User: The target is the carrier domain of the highly reducing polyketide synthase PKS6 from Gibberella zeae: EAQDIICDAIVKQLATILAIQSDDIIPARSLDSYGLDSLVGVELRNWIGAYLQVNLPLLVMWNTSSINELAEIVTKGS

The starting design is a 78-residue minibinder: SIEEKIEKLREIVERNFGNYPDIQADLMELIDDLNDEFDVRFFLMLLRDVRKALKGSEFEKALEELIKIAKEILKEMQ

Predicted structure:
Amino acid sequence: EAQDIICDAIVKQLATILAIQSDDIIPARSLDSYGLDSLVGVELRNWIGAYLQVNLPLLVMWNTSSINELAEIVTKGS
Amino acid sequence: SIEEKIEKLREIVERNFGNYPDIQADLMELIDDLNDEFDVRFFLMLLRDVRKALKGSEFEKALEELIKIAKEILKEMQ
């Protein structure tokens, strides 16, 4: 399913940005729960725009309740 | 008023970041999307992170002013 593929891609990229393993990313958790700074959020937004071709406002992405929800929004915008 | 402070934020970003259109665009996007305390808290977090990354730069005074106004907006929303 497209959403599952997109979620997996986001999880892998977030793990890369944070220098952790993909298994440590829990898709039911929100971005802010990982204690990441806002510049990591900008990097992720830009990656989604460049790689997944979906242009998200920063606050739309940051206000998602989970990586699952982020994947859903990206899927609808693709 | 909050509206007056938001307009001042726009003025500062317009006057100080014109030579850096990517930064200017992201800041304007965020200013236009400030609807509640959560949005203002993210904006403030971003301003602080950018100020840290741009310490000693020509932007430091403008970022300090933006942070001050964002704090005033947050206080009025509480």

Where do they meet?

Expert: The binder's second and third helices face target residues S38, L39, V42, R45, L58, L59, W62 and N63, all in helices, and D37, L56 and P57 in loops. All structures and effects described here are computed, and none has been confirmed by experiment.

User: With the start as the baseline, what does the binder substitution D39A do?

Expert: D39, in helix 3, rests against target L59 and hydrogen-bonds to N63. The design ranks better and becomes the baseline. Alanine only grazes L59, while binder F38 trades contact with target W62 for L59. Removing a charge beside a leucine may be worth more than the hydrogen bond.

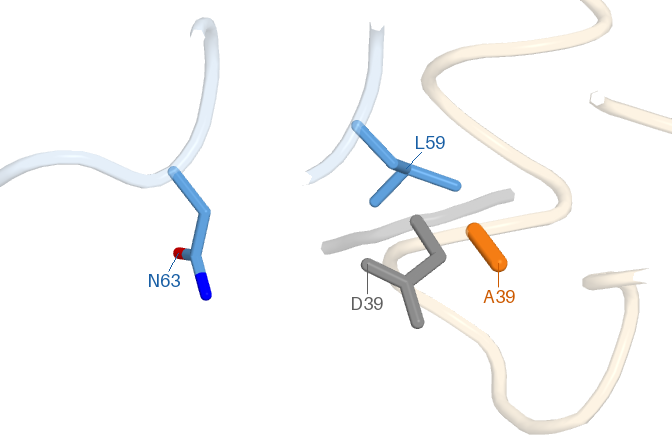
D39A beside target L59 and N63, with the old side chain gray, the new one orange and target residues blue. The close-ups each come from a single predicted structure, whose polar contacts are dashed; a bond that most other predictions lack is treated as absent in the text.

User: What about M45S with D49F?

Expert: Both lie in helix 3. M45 touches target S38 and W62, while D49 hydrogen-bonds to the side chain and backbone of S38 and touches L39. The predicted effect is strongly negative, and no reliable binding pose emerges. Either substitution could be responsible.

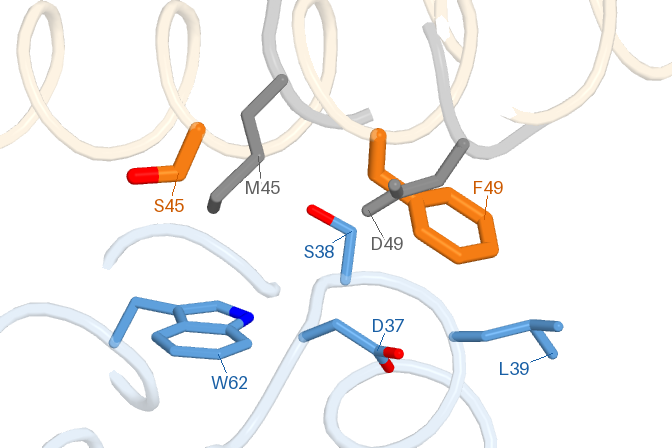
M45S and D49F with target D37, S38, L39 and W62.

User: And D49N alone?

Expert: Besides bonding to target S38, D49 sits near the like charge of target D37. Predicted binding is sharply reduced, and the binder's placement becomes uncertain. Asparagine would ease the repulsion, so the carboxylate probably matters more as an acceptor of hydrogen bonds from S38.

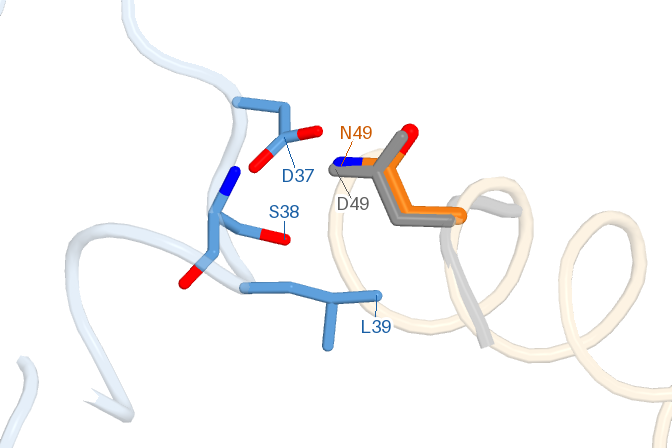
D49N laid onto the baseline's pose, near target D37, S38 and L39.

User: How does E29R with F42Y fare?

Expert: E29, in helix 2, forms a salt bridge with target R45, touches P57 and hydrogen-bonds to the L58 backbone. F42, in helix 3, nestles among target S38, L58, L59 and W62. This design ranks far worse, without a dependable pose. Arginine might repel R45, or the tyrosine hydroxyl might fit poorly in largely nonpolar surroundings.

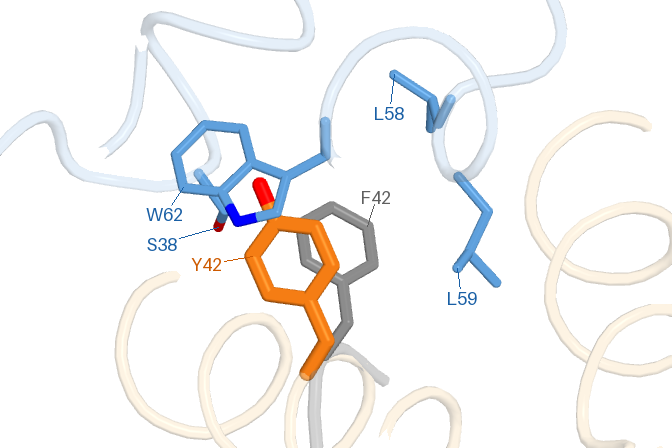
F42Y laid onto the baseline's pose, among target S38, L58, L59 and W62.

User: Suppose F42Y is paired with E29W?

Expert: The same polar links and aromatic packing are involved, and the pair is predicted to be highly deleterious. The complex is again uncertain. F42Y is common to both designs, but it never appears alone, so its share is unknown.

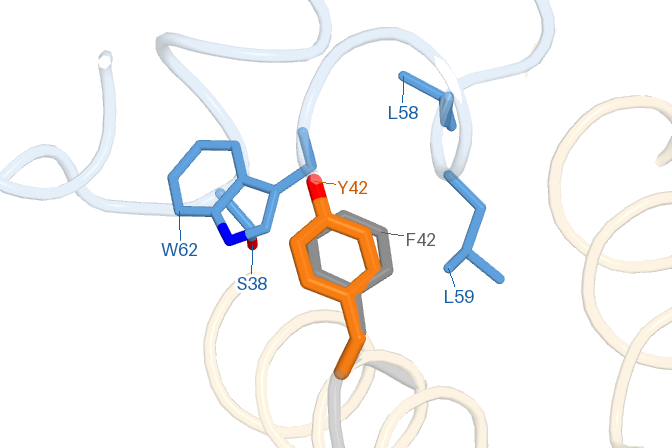
F42Y from this pair, laid onto the baseline's pose with target S38, L58, L59 and W62.

User: What happens with M45H?

Expert: The methionine lies against target S38 and W62. With histidine, predicted binding is greatly reduced and no clear arrangement is found. A rigid, polar ring is probably a poor replacement for a flexible, nonpolar chain here.

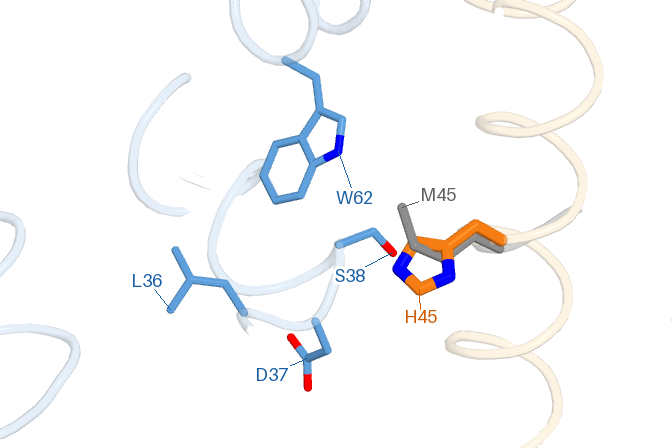
M45H with target L36, D37, S38 and W62.

User: And E29W together with V50F?

Expert: E29 holds target R45 and the L58 backbone, while V50, in helix 3, just brushes target L39. The design ranks much worse and cannot be placed reliably. Tryptophan cannot keep the salt bridge, which may explain this, though the bulk of phenylalanine could also contribute.

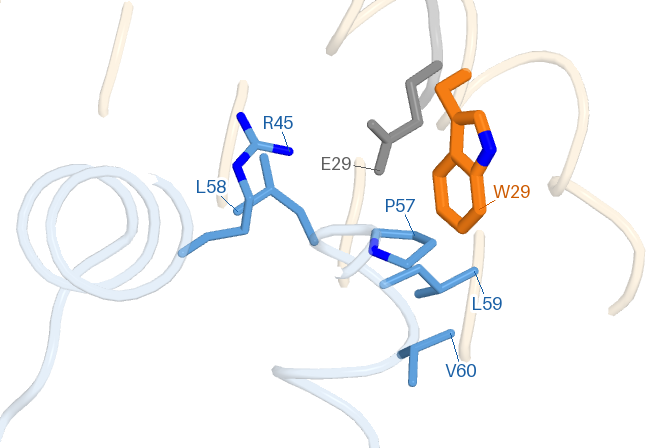
E29W with target R45, P57, L58, L59 and V60.

User: What does M45A do?

Expert: It trims the side chain touching target S38 and W62 to a methyl group. The predicted effect is negative, though less so than with histidine, and the pose is uncertain. Together, the two suggest that methionine's reach matters and that a polar ring adds a further cost.

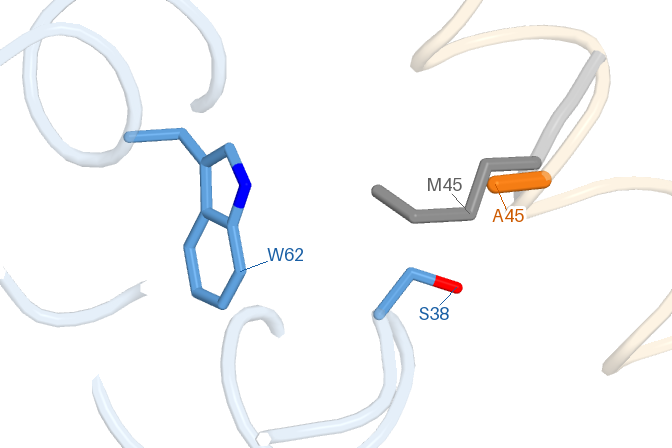
M45A beside target S38 and W62.

User: How about F42L?

Expert: The F42 ring contacts target S38, L58, L59 and W62. Leucine is predicted to be strongly deleterious, leaving no trustworthy pose. Hydrophobicity alone seems insufficient, and spanning these residues may take a broad, flat ring.

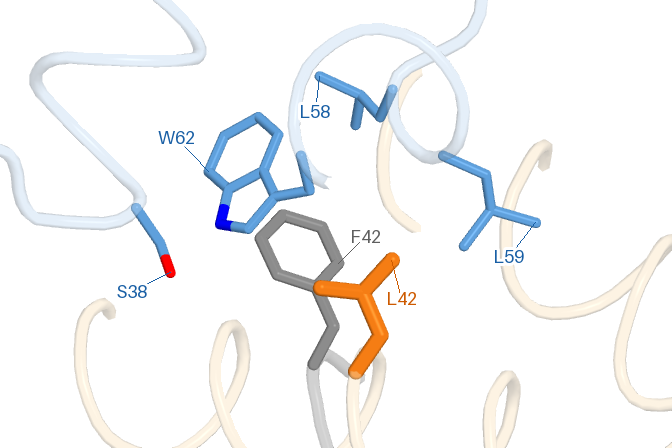
F42L among target S38, L58, L59 and W62.

User: What is the effect of D26T?

Expert: D26, in helix 2, forms a salt bridge with target R45 and leans on L58. Predicted binding is essentially unchanged, so the baseline still carries only D39A. Threonine lightly touches target V42 and L58, and binder E29 loses its contact with target P57. The D26 salt bridge appears dispensable, perhaps because E29 also pairs with R45.

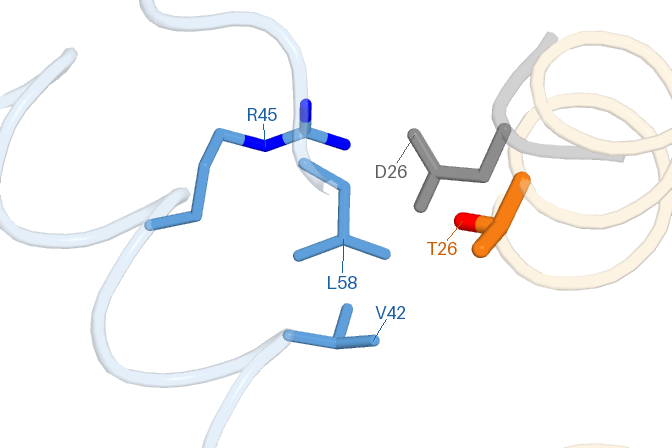
D26T with target V42, R45 and L58.

User: And A53Q?

Expert: A53, in helix 3, scarcely reaches target L39. The substitution is predicted to be neutral and is not kept. Glutamine does settle against L39, but that added contact brings no evident gain.

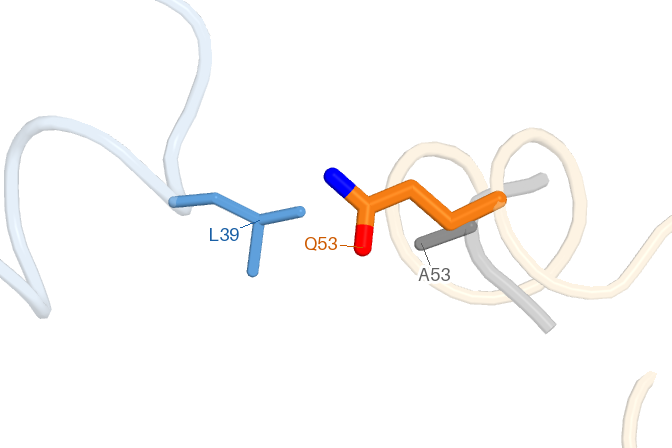
A53Q beside target L39.

User: What comes of L30V?

Expert: L30, in helix 2, presses against target L58 and L59. Predicted binding is improved, and L30V joins D39A in the baseline. Valine only skims those leucines, but binder A39 now sits against target L59. The smaller side chain may let the neighboring surface fit more closely.

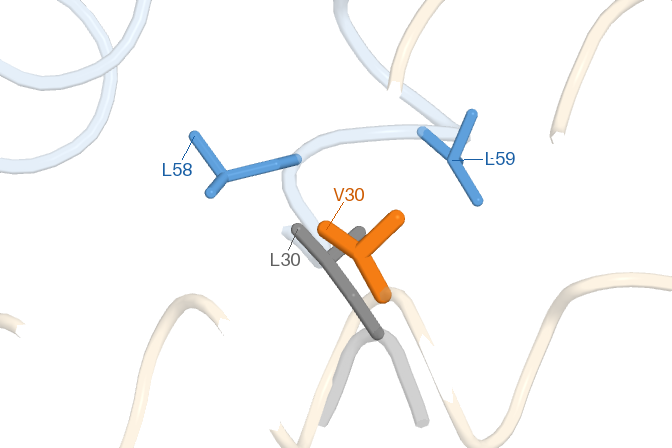
L30V with target L58 and L59.

User: How does D33S compare with that baseline?

Expert: D33, also in helix 2, contacts target L59. The design ranks about the same, and the baseline stays. Serine hardly touches L59, which suggests that this contact contributes little.

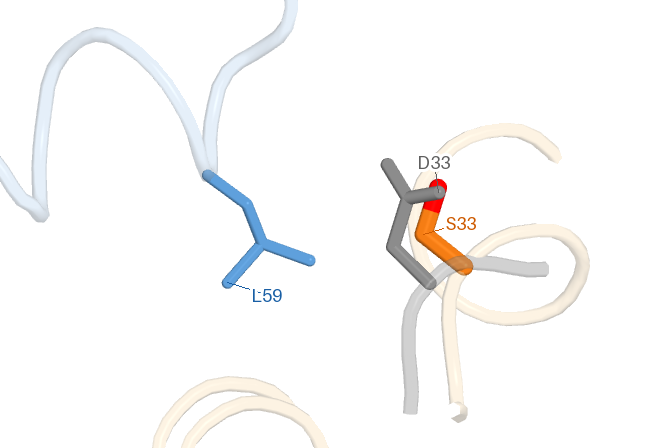
D33S beside target L59.

User: What about F38L?

Expert: In the baseline, F38 in helix 3 covers target L59, W62 and N63. The predicted effect is large and negative. Leucine keeps only a faint contact with N63, although binder E29 gains one with target L58. The likely cause is the loss of the ring's packing across this patch.

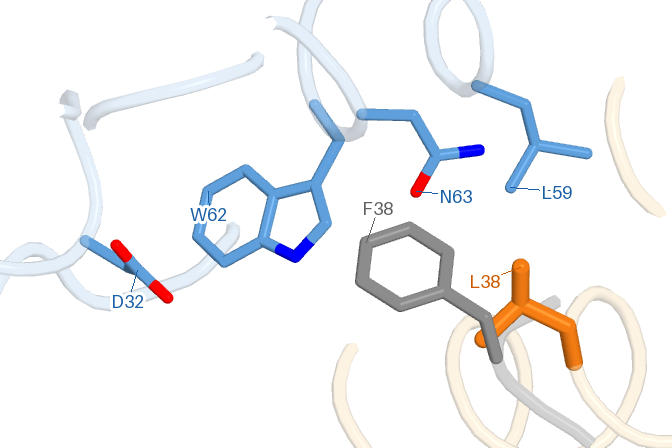
F38L with target D32, L59, W62 and N63.

User: And D26Y?

Expert: This replaces the aspartate that pairs with target R45 and touches L58. The design ranks far worse. Tyrosine lies against target L39 and V42 instead, and binder E29 gains contact with target L58. Since threonine gives up the salt bridge without penalty, the ring's bulk is the likelier problem, though the contacts do not show why.

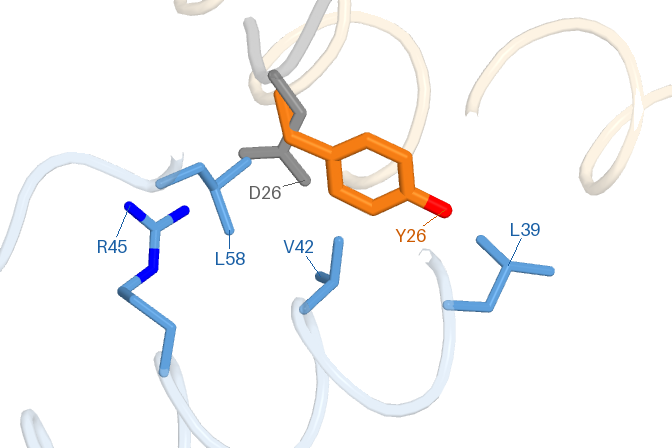
D26Y with target L39, V42, R45 and L58.

User: What do V50L and F59V do together?

Expert: V50 makes glancing contact with target L39, and binder F59, in helix 4, has no consistent contact with the target. The pair is predicted to be beneficial, and both enter the baseline. L50 now rests on L39, while V59 still makes no steady contact. Leucine's longer reach is a plausible reason, but an indirect effect of F59V cannot be excluded.

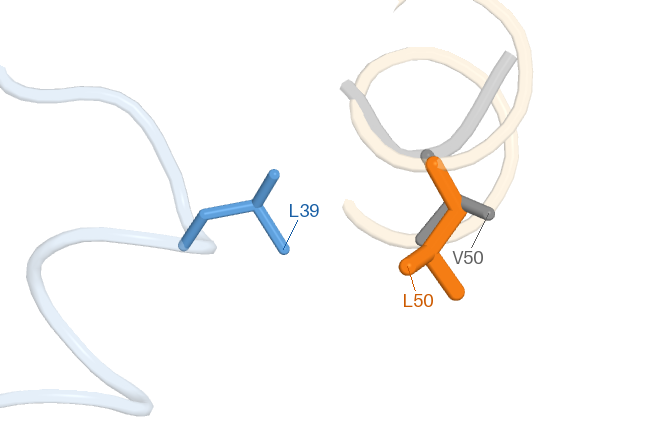
V50L beside target L39.

User: And L46D?

Expert: L46, in helix 3, lies against target S38. Predicted binding is severely reduced, with no well-defined pose. Aspartate probably removes nonpolar packing and puts a charge where it is poorly solvated, close to binder D49.

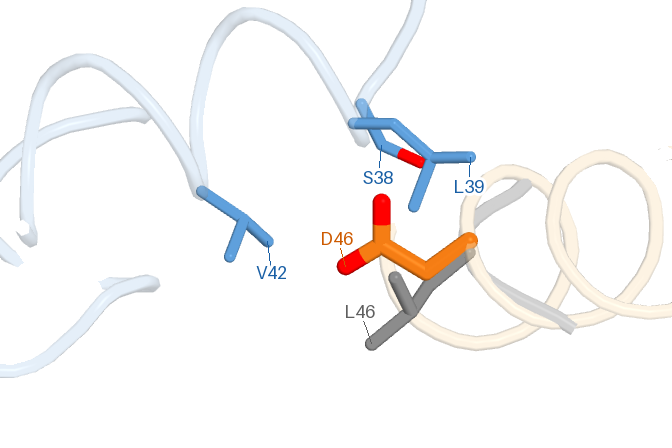
L46D laid onto the baseline's pose, near target S38, L39 and V42.

User: Which design is best overall?

Expert: The one carrying L30V, D39A, V50L and F59V ranks far better than the start, and its interface is predicted with confidence: SIEEKIEKLREIVERNFGNYPDIQADLMEVIDDLNDEFAVRFFLMLLRDLRKALKGSEVEKALEELIKIAKEILKEMQ

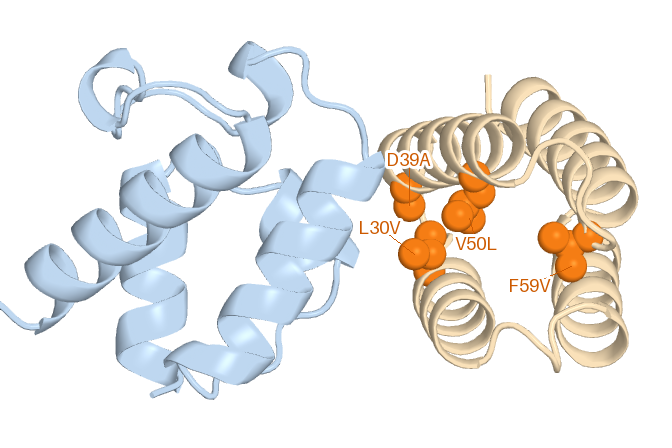
The final complex, with the target pale blue, the binder pale orange and side chains that differ from the start as orange spheres.

User: What does this target want from a binder?

Expert: The predictions favor an interface carried mainly by helix 3. Binder F38 and F42 supply aromatic rings for the patch around target L59 and W62, M45 and L46 put sizable nonpolar chains against target S38, and D49 offers that serine a carboxylate. In helix 2, E29 links to target R45 and the L58 backbone and looks worth keeping, though the evidence comes only from paired substitutions.

Around this core, the predictions favor compact nonpolar residues at binder positions 30 and 39, and leucine at 50, at least alongside V59. Positions 26, 33 and 53 tolerate threonine, serine and glutamine respectively. The changes predicted to harm binding are leucine in place of either interface phenylalanine, a short or polar residue at 45, aspartate at 46, a neutral amide at 49 and a bulky tyrosine at 26.